Side-chain replacements in a minibinder against a DUF982 protein

The target is a DUF982 domain-containing protein from the Rhizobium/Agrobacterium group.

Target sequence: MLLFNQPIFLDRGRYVQEIATLEDALDFLEEWPENKRDLAYETVASACLKAYAGVFPQDAAEAAFRKFARRNGILTSGDLLPLLSRRTHGHNVGGR

Starting binder sequence: SKEEKLAEQFRDARDMLGGMLYGLIEELENMSLKEQLEVLKRNYPKFKEKYKGDKDRLAVLEFIYEVLKKAVKKLNQ

All structures and binding outcomes here come from computation, and none has been measured.

When L6V + D56S is applied to the starting binder, contact with the target should weaken greatly. L6 only grazes target L39, and valine loses that touch, while S56 rests against target P57 as the aspartate does. These small shifts do not explain so large a drop, and the starting binder remains the parent sequence.

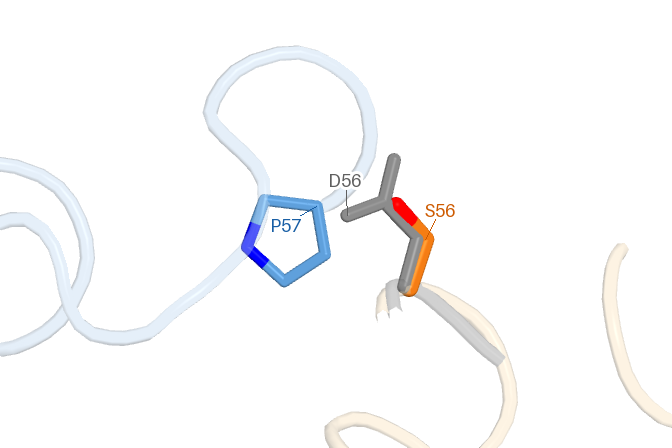
D56S beside target P57, with the old side chain in gray, the new one in orange and the target in blue. Throughout, dashed lines are the polar contacts of just the one model drawn; the description keeps to bonds found in a majority of the models.

Here Q9K + M20W lowers predicted binding. Q9 lies against target D38 and L39 and hydrogen-bonds to the L39 backbone. Lysine trades that bond for a salt bridge to D38. Tryptophan reaches target P57, D59 and A60, where methionine only brushes A60, but binder L17 leaves target T43 and binder A59 leaves P57. The new contacts apparently fail to repay those lost.

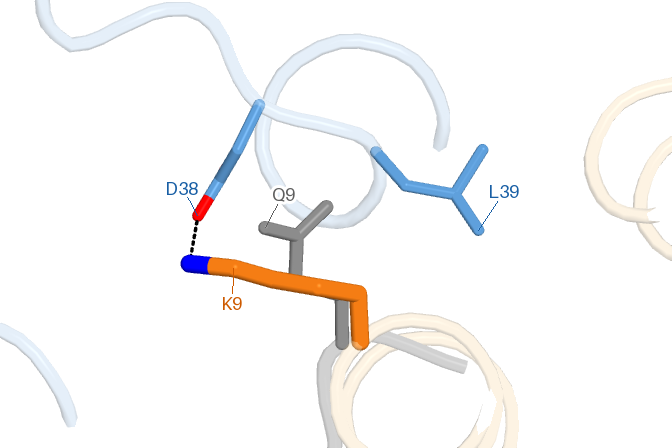
Q9K with target D38 and L39.

The modelled interaction between the target and the L6I variant is essentially unaffected. Isoleucine gives up the faint contact with target L39, which suggests that this touch contributes little. The parent sequence keeps its leucine.

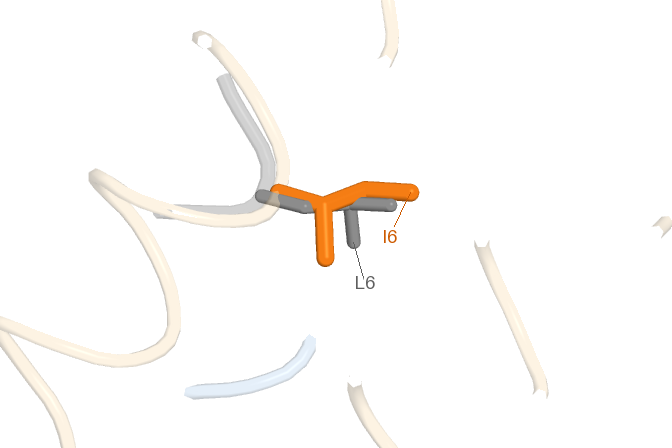
L6I, with no target residue near enough to be drawn.

As a result of Q9W + F63Y, much of the predicted affinity is lost, and the binder can no longer be placed on the target with confidence. In the parent sequence, Q9 bonds to the target backbone and F63 sits among target T43, S46, A47, K50 and F56. A bulky indole or an added hydroxyl might fit poorly, but the uncertain structure cannot show which matters.

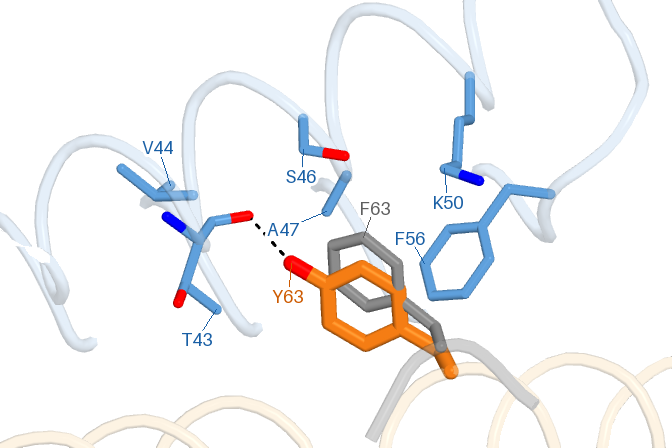
F63Y among target T43, V44, S46, A47, K50 and F56.

K74R is a predicted gain for binding. Both side chains form a salt bridge with target E42, so the contacts alone do not account for the difference. Arginine's flat guanidinium group can offer a carboxylate paired hydrogen bonds, which may make a better bridge. This candidate becomes the parent sequence.

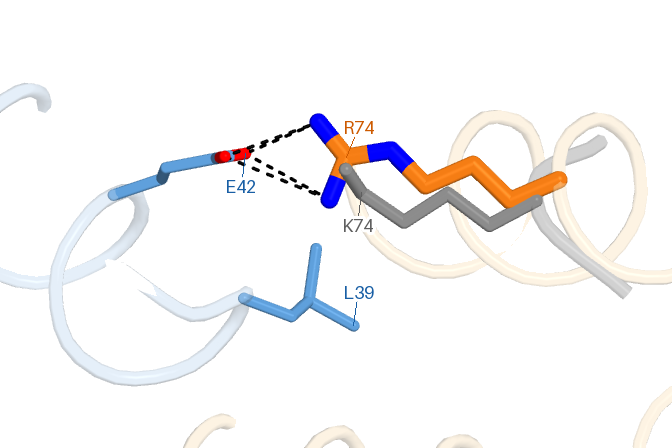
K74R with target L39 and E42.

Within the binder, D12S + V67I does not appreciably alter predicted affinity. Serine gives up the salt bridge from D12 to target R71, while isoleucine keeps valine's contact with target L39 and extends to T43. The effects may cancel, or both may be small. Neither replacement is kept.

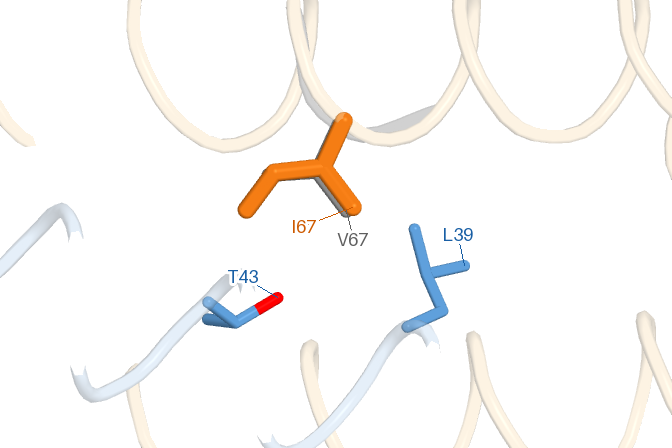
V67I with target L39 and T43.

When M16Y + G19E is applied, the modelled contact with the target should persist much as before. M16 nestles among target A40, T43, V44, A64, K67 and F68, and tyrosine covers similar ground, exchanging T43 for R71. Glutamate adds a salt bridge to target K67 where glycine has no lasting contact. The extra charge pair brings no net benefit, and the parent sequence stands.

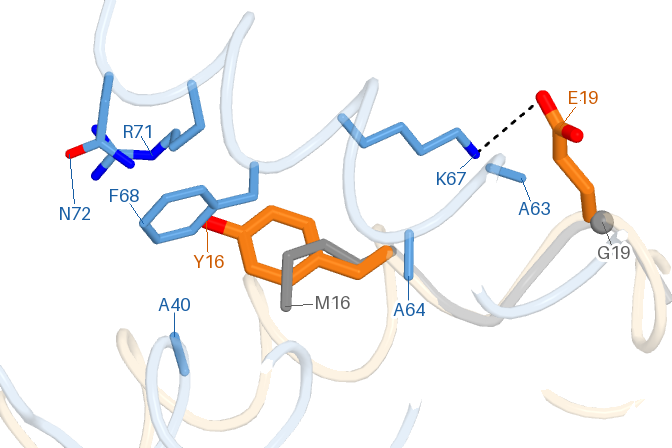
M16Y and G19E near target residues including A40, A64, K67, F68 and R71.

Here L6F + Q9K sharply lowers predicted binding. Phenylalanine settles against target L39, which leucine barely reaches. Lysine again pairs with target D38, but loses both glutamine's packing on L39 and its bond to that residue's backbone. Both lysine candidates lack this bond, hinting that a salt bridge is a poor substitute, though each carries another replacement.

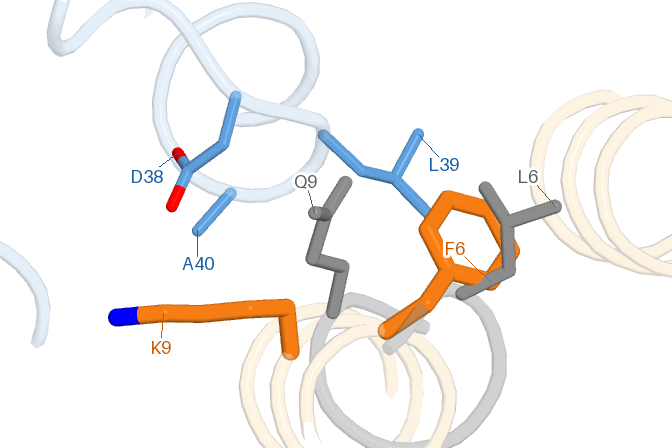
Q9K and L6F with target D38, L39 and A40.

The predicted interaction between the target and the K34E + R74K variant suffers. Position 34, on the binder's third helix, has no lasting target contact with either side chain, and lysine 74 still bridges to target E42. Since this undoes the earlier favorable replacement, losing arginine is the likelier cause.

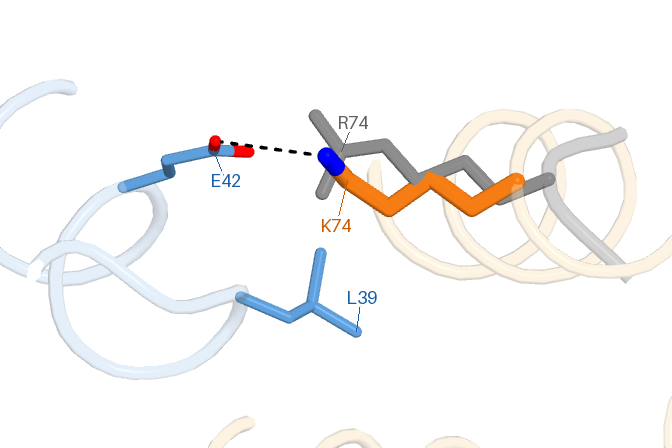
R74K with target L39 and E42.

As a result of L6I + F63E, predicted affinity is neither gained nor lost. I6 skims target L39 much as leucine does. Glutamate gives up the ring's contacts with target T43 and A47 but stays against K50 and F56, forming a salt bridge to K50 and a hydrogen bond to S46. Binder A59 and V67 also pick up target F56 and T43, respectively. This partly polar patch seems to accept polar bonds in place of aromatic packing, though the parent sequence retains F63.

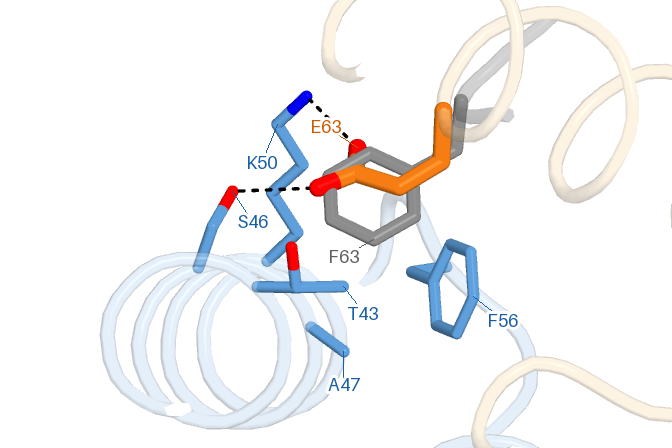
F63E among target T43, S46, A47, K50 and F56.

D12G + A13W is a large predicted loss for binding. Glycine removes the salt bridge to target R71 and tends to destabilize helices. Tryptophan spreads from alanine's spot on target T43 to V44 and A64, while binder M16 loses target A40 and T43, and binder D15 loses its backbone hydrogen bond to target K67. The large ring probably competes with M16 for space, although glycine may share the blame.

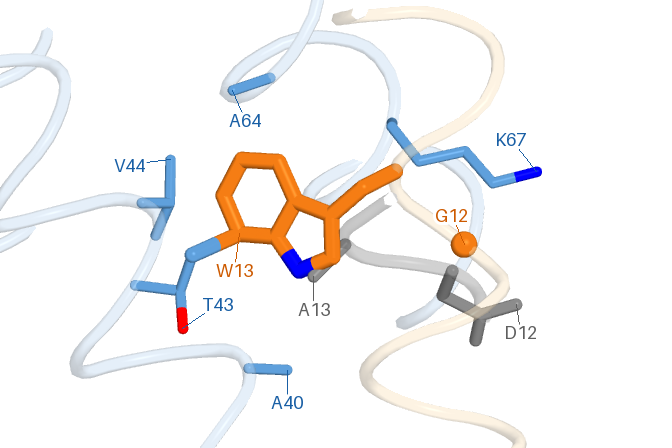
A13W and D12G with target A40, T43, V44, A64 and K67, with the old binder overlaid on the new pose.

Within the binder, Q9N + D56N decreases predicted affinity. Asparagine 9, one carbon shorter than glutamine, still touches target L39 but loses D38 and the bond to the L39 backbone. N56 stays against target P57 without the aspartate's charge. The missing hydrogen bond is a plausible cause, but the two effects cannot be separated.

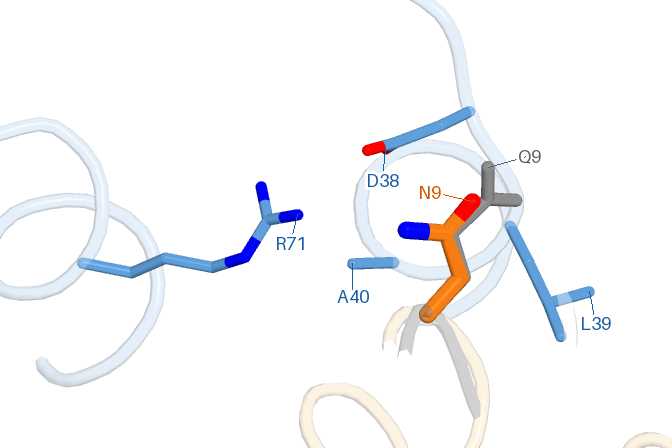
Q9N with target D38, L39, A40 and R71.

When Q9S + A59I is applied, the modelled contact with the target should strengthen. Serine keeps glutamine's bond to the target L39 backbone and adds hydrogen bonds to D38 and the A40 backbone. Its small size may let the binder's first helix draw closer, and binder F10 now meets L39. On the fourth helix, isoleucine extends alanine's contact with target P57 to F56, a good match for these nonpolar rings. Either or both may be responsible, and both join R74 in the new parent sequence.

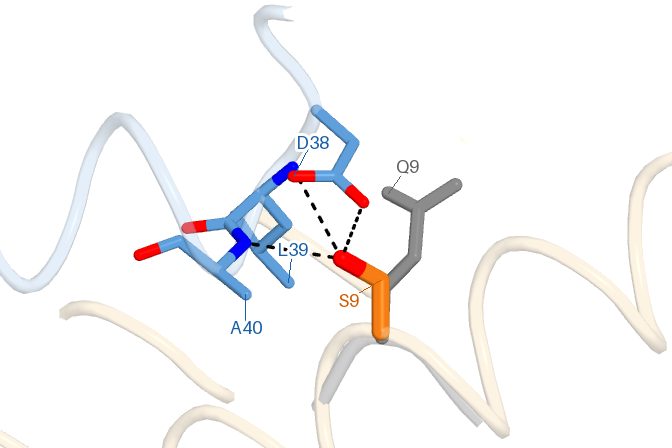
Q9S with target D38, L39 and A40.

Here M16Y + V60A lowers predicted binding. Tyrosine gains target R71 but loses T43 and V44. Alanine is too short to keep valine's contacts with target F56 and P57, and binder L17 shifts from F56 to T43. Since tyrosine was tolerated in an earlier candidate, the thinner cover over F56 and P57 is the stronger suspect.

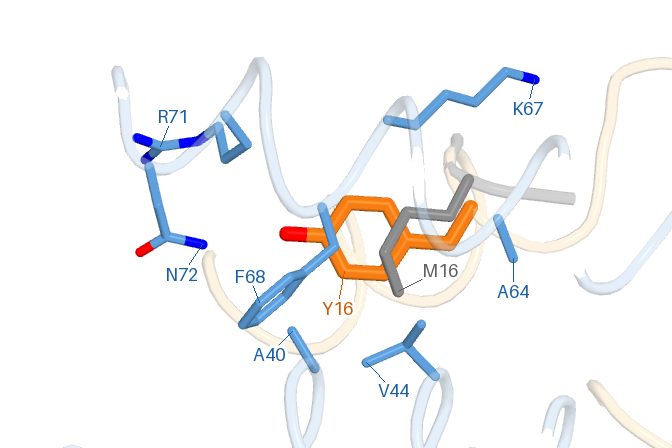
M16Y near target residues including A40, V44, A64, K67, F68 and R71.

The predicted interaction between the target and the F10L + D12E variant suffers badly. Leucine still touches target L39, as phenylalanine does. The longer glutamate, however, loses the salt bridge to target R71 and lies near the like charge of target D38, while binder S9 loses its hydrogen bonds to D38 and the L39 backbone. Serine at position 12 was tolerated without the bridge, so repulsion and the disturbance around S9 are likelier explanations.

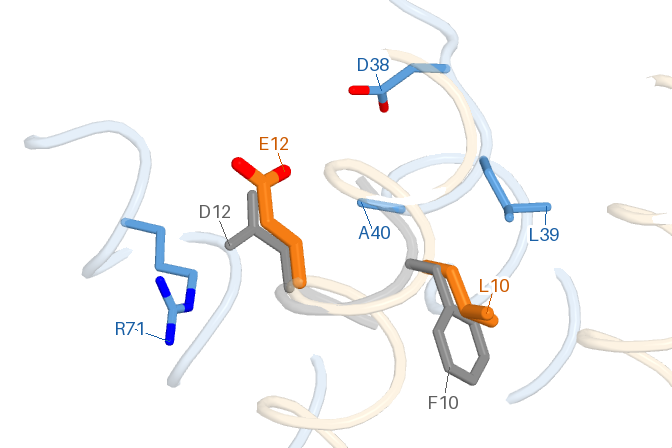
D12E and F10L with target D38, L39, A40 and R71.

As a result of D56E + F63G, a great deal of predicted affinity is lost. E56 keeps the aspartate's contact with target P57, but glycine abandons the whole patch that F63 covers. Some packing by binder S9, F10 and M16 also disappears. Unlike glutamate at position 63, glycine offers nothing in exchange and may loosen the helix, which probably explains much of the drop.

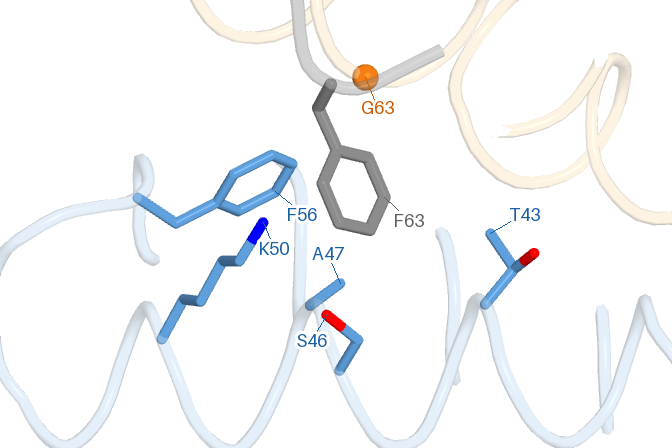
F63G with target T43, S46, A47, K50 and F56.

K70Q + R74Q is a predicted loss for binding. Both original side chains form salt bridges with target E42. Q70 manages a neutral hydrogen bond to it, and Q74 only brushes L39 and E42. Positive charge near E42 therefore appears valuable, though each position's share is unknown.

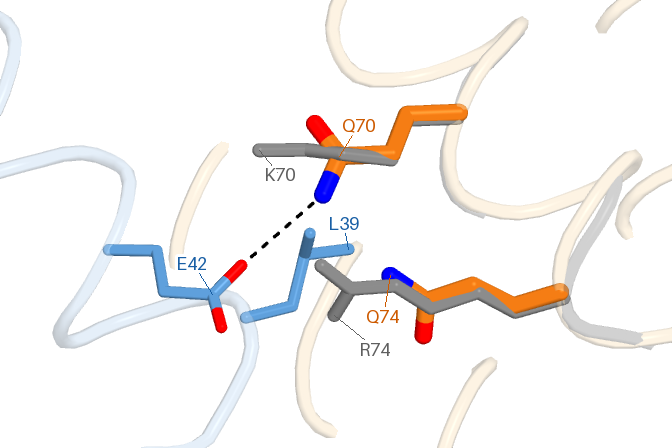
K70Q and R74Q with target L39 and E42.

Within the binder, D15G + V67I leaves predicted affinity about the same. Glycine loses the salt bridge from D15 to target R71 but keeps the backbone hydrogen bond to target K67, which needs no side chain. Isoleucine again adds target T43 to its L39 contact. The bridge seems dispensable, at least alongside I67, and neither replacement is carried forward.

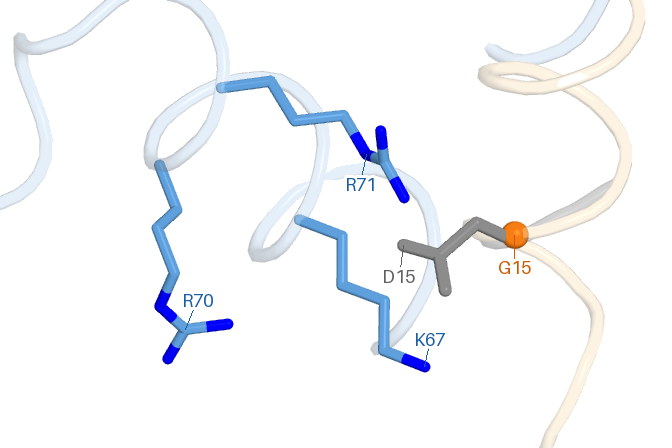
D15G with target K67, R70 and R71.

When M16Y is applied alone, the modelled contact with the target should persist largely unchanged. Tyrosine again swaps target T43 for R71 and keeps methionine's other partners, so this pocket seems to accept either large side chain. That also points to V60A as the cause of the earlier loss with M16Y + V60A. The parent sequence keeps methionine.

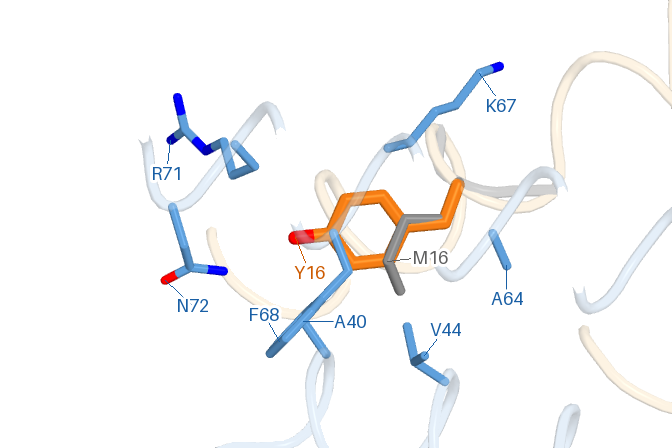
M16Y among target residues including A40, V44, A64, K67, F68 and R71.

The best design overall carries Q9S + A59I + K74R. It is predicted to bind better than the starting binder, and its interface is modelled with confidence.

Final binder sequence: SKEEKLAESFRDARDMLGGMLYGLIEELENMSLKEQLEVLKRNYPKFKEKYKGDKDRLIVLEFIYEVLKKAVKRLNQ

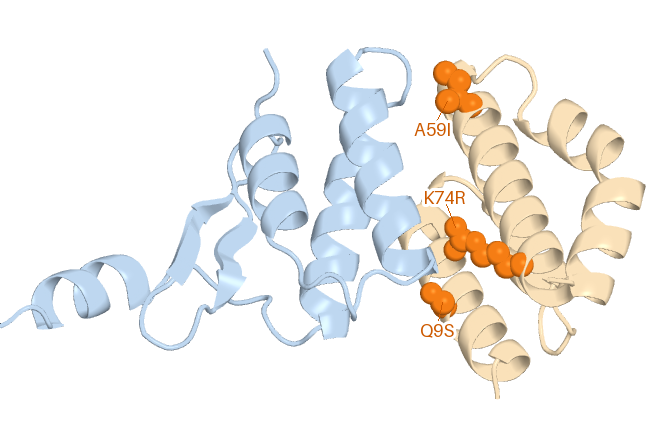
The whole final complex, with the target in pale blue, the binder in pale orange and the side chains that differ from the start as orange spheres.

The predictions favor a binder that meets this target with its first and fourth helices. On the first, position 9 does best with a side chain that hydrogen-bonds to the target backbone at L39, with serine in the best design and F10 packed beside it. Position 16 suits methionine or tyrosine in the pocket around target A40, V44, A64 and F68, with a small neighbor at 13. On the fourth helix, branched nonpolar residues at 59 and 60 cover target F56 and P57. Position 63 suits phenylalanine for packing, or glutamate for pairing with target S46 and K50. Positive charges at 70 and 74 face target E42, with arginine preferred at 74. Individual salt bridges to target R71 appear less important.

The predictions disfavor shrinking V60 and removing the charges facing target E42. Lysine, asparagine or tryptophan at 9, glutamate at 12, tryptophan at 13, and glycine or tyrosine at 63 also call for caution, as does replacing D56, although each of these was tested only alongside another replacement.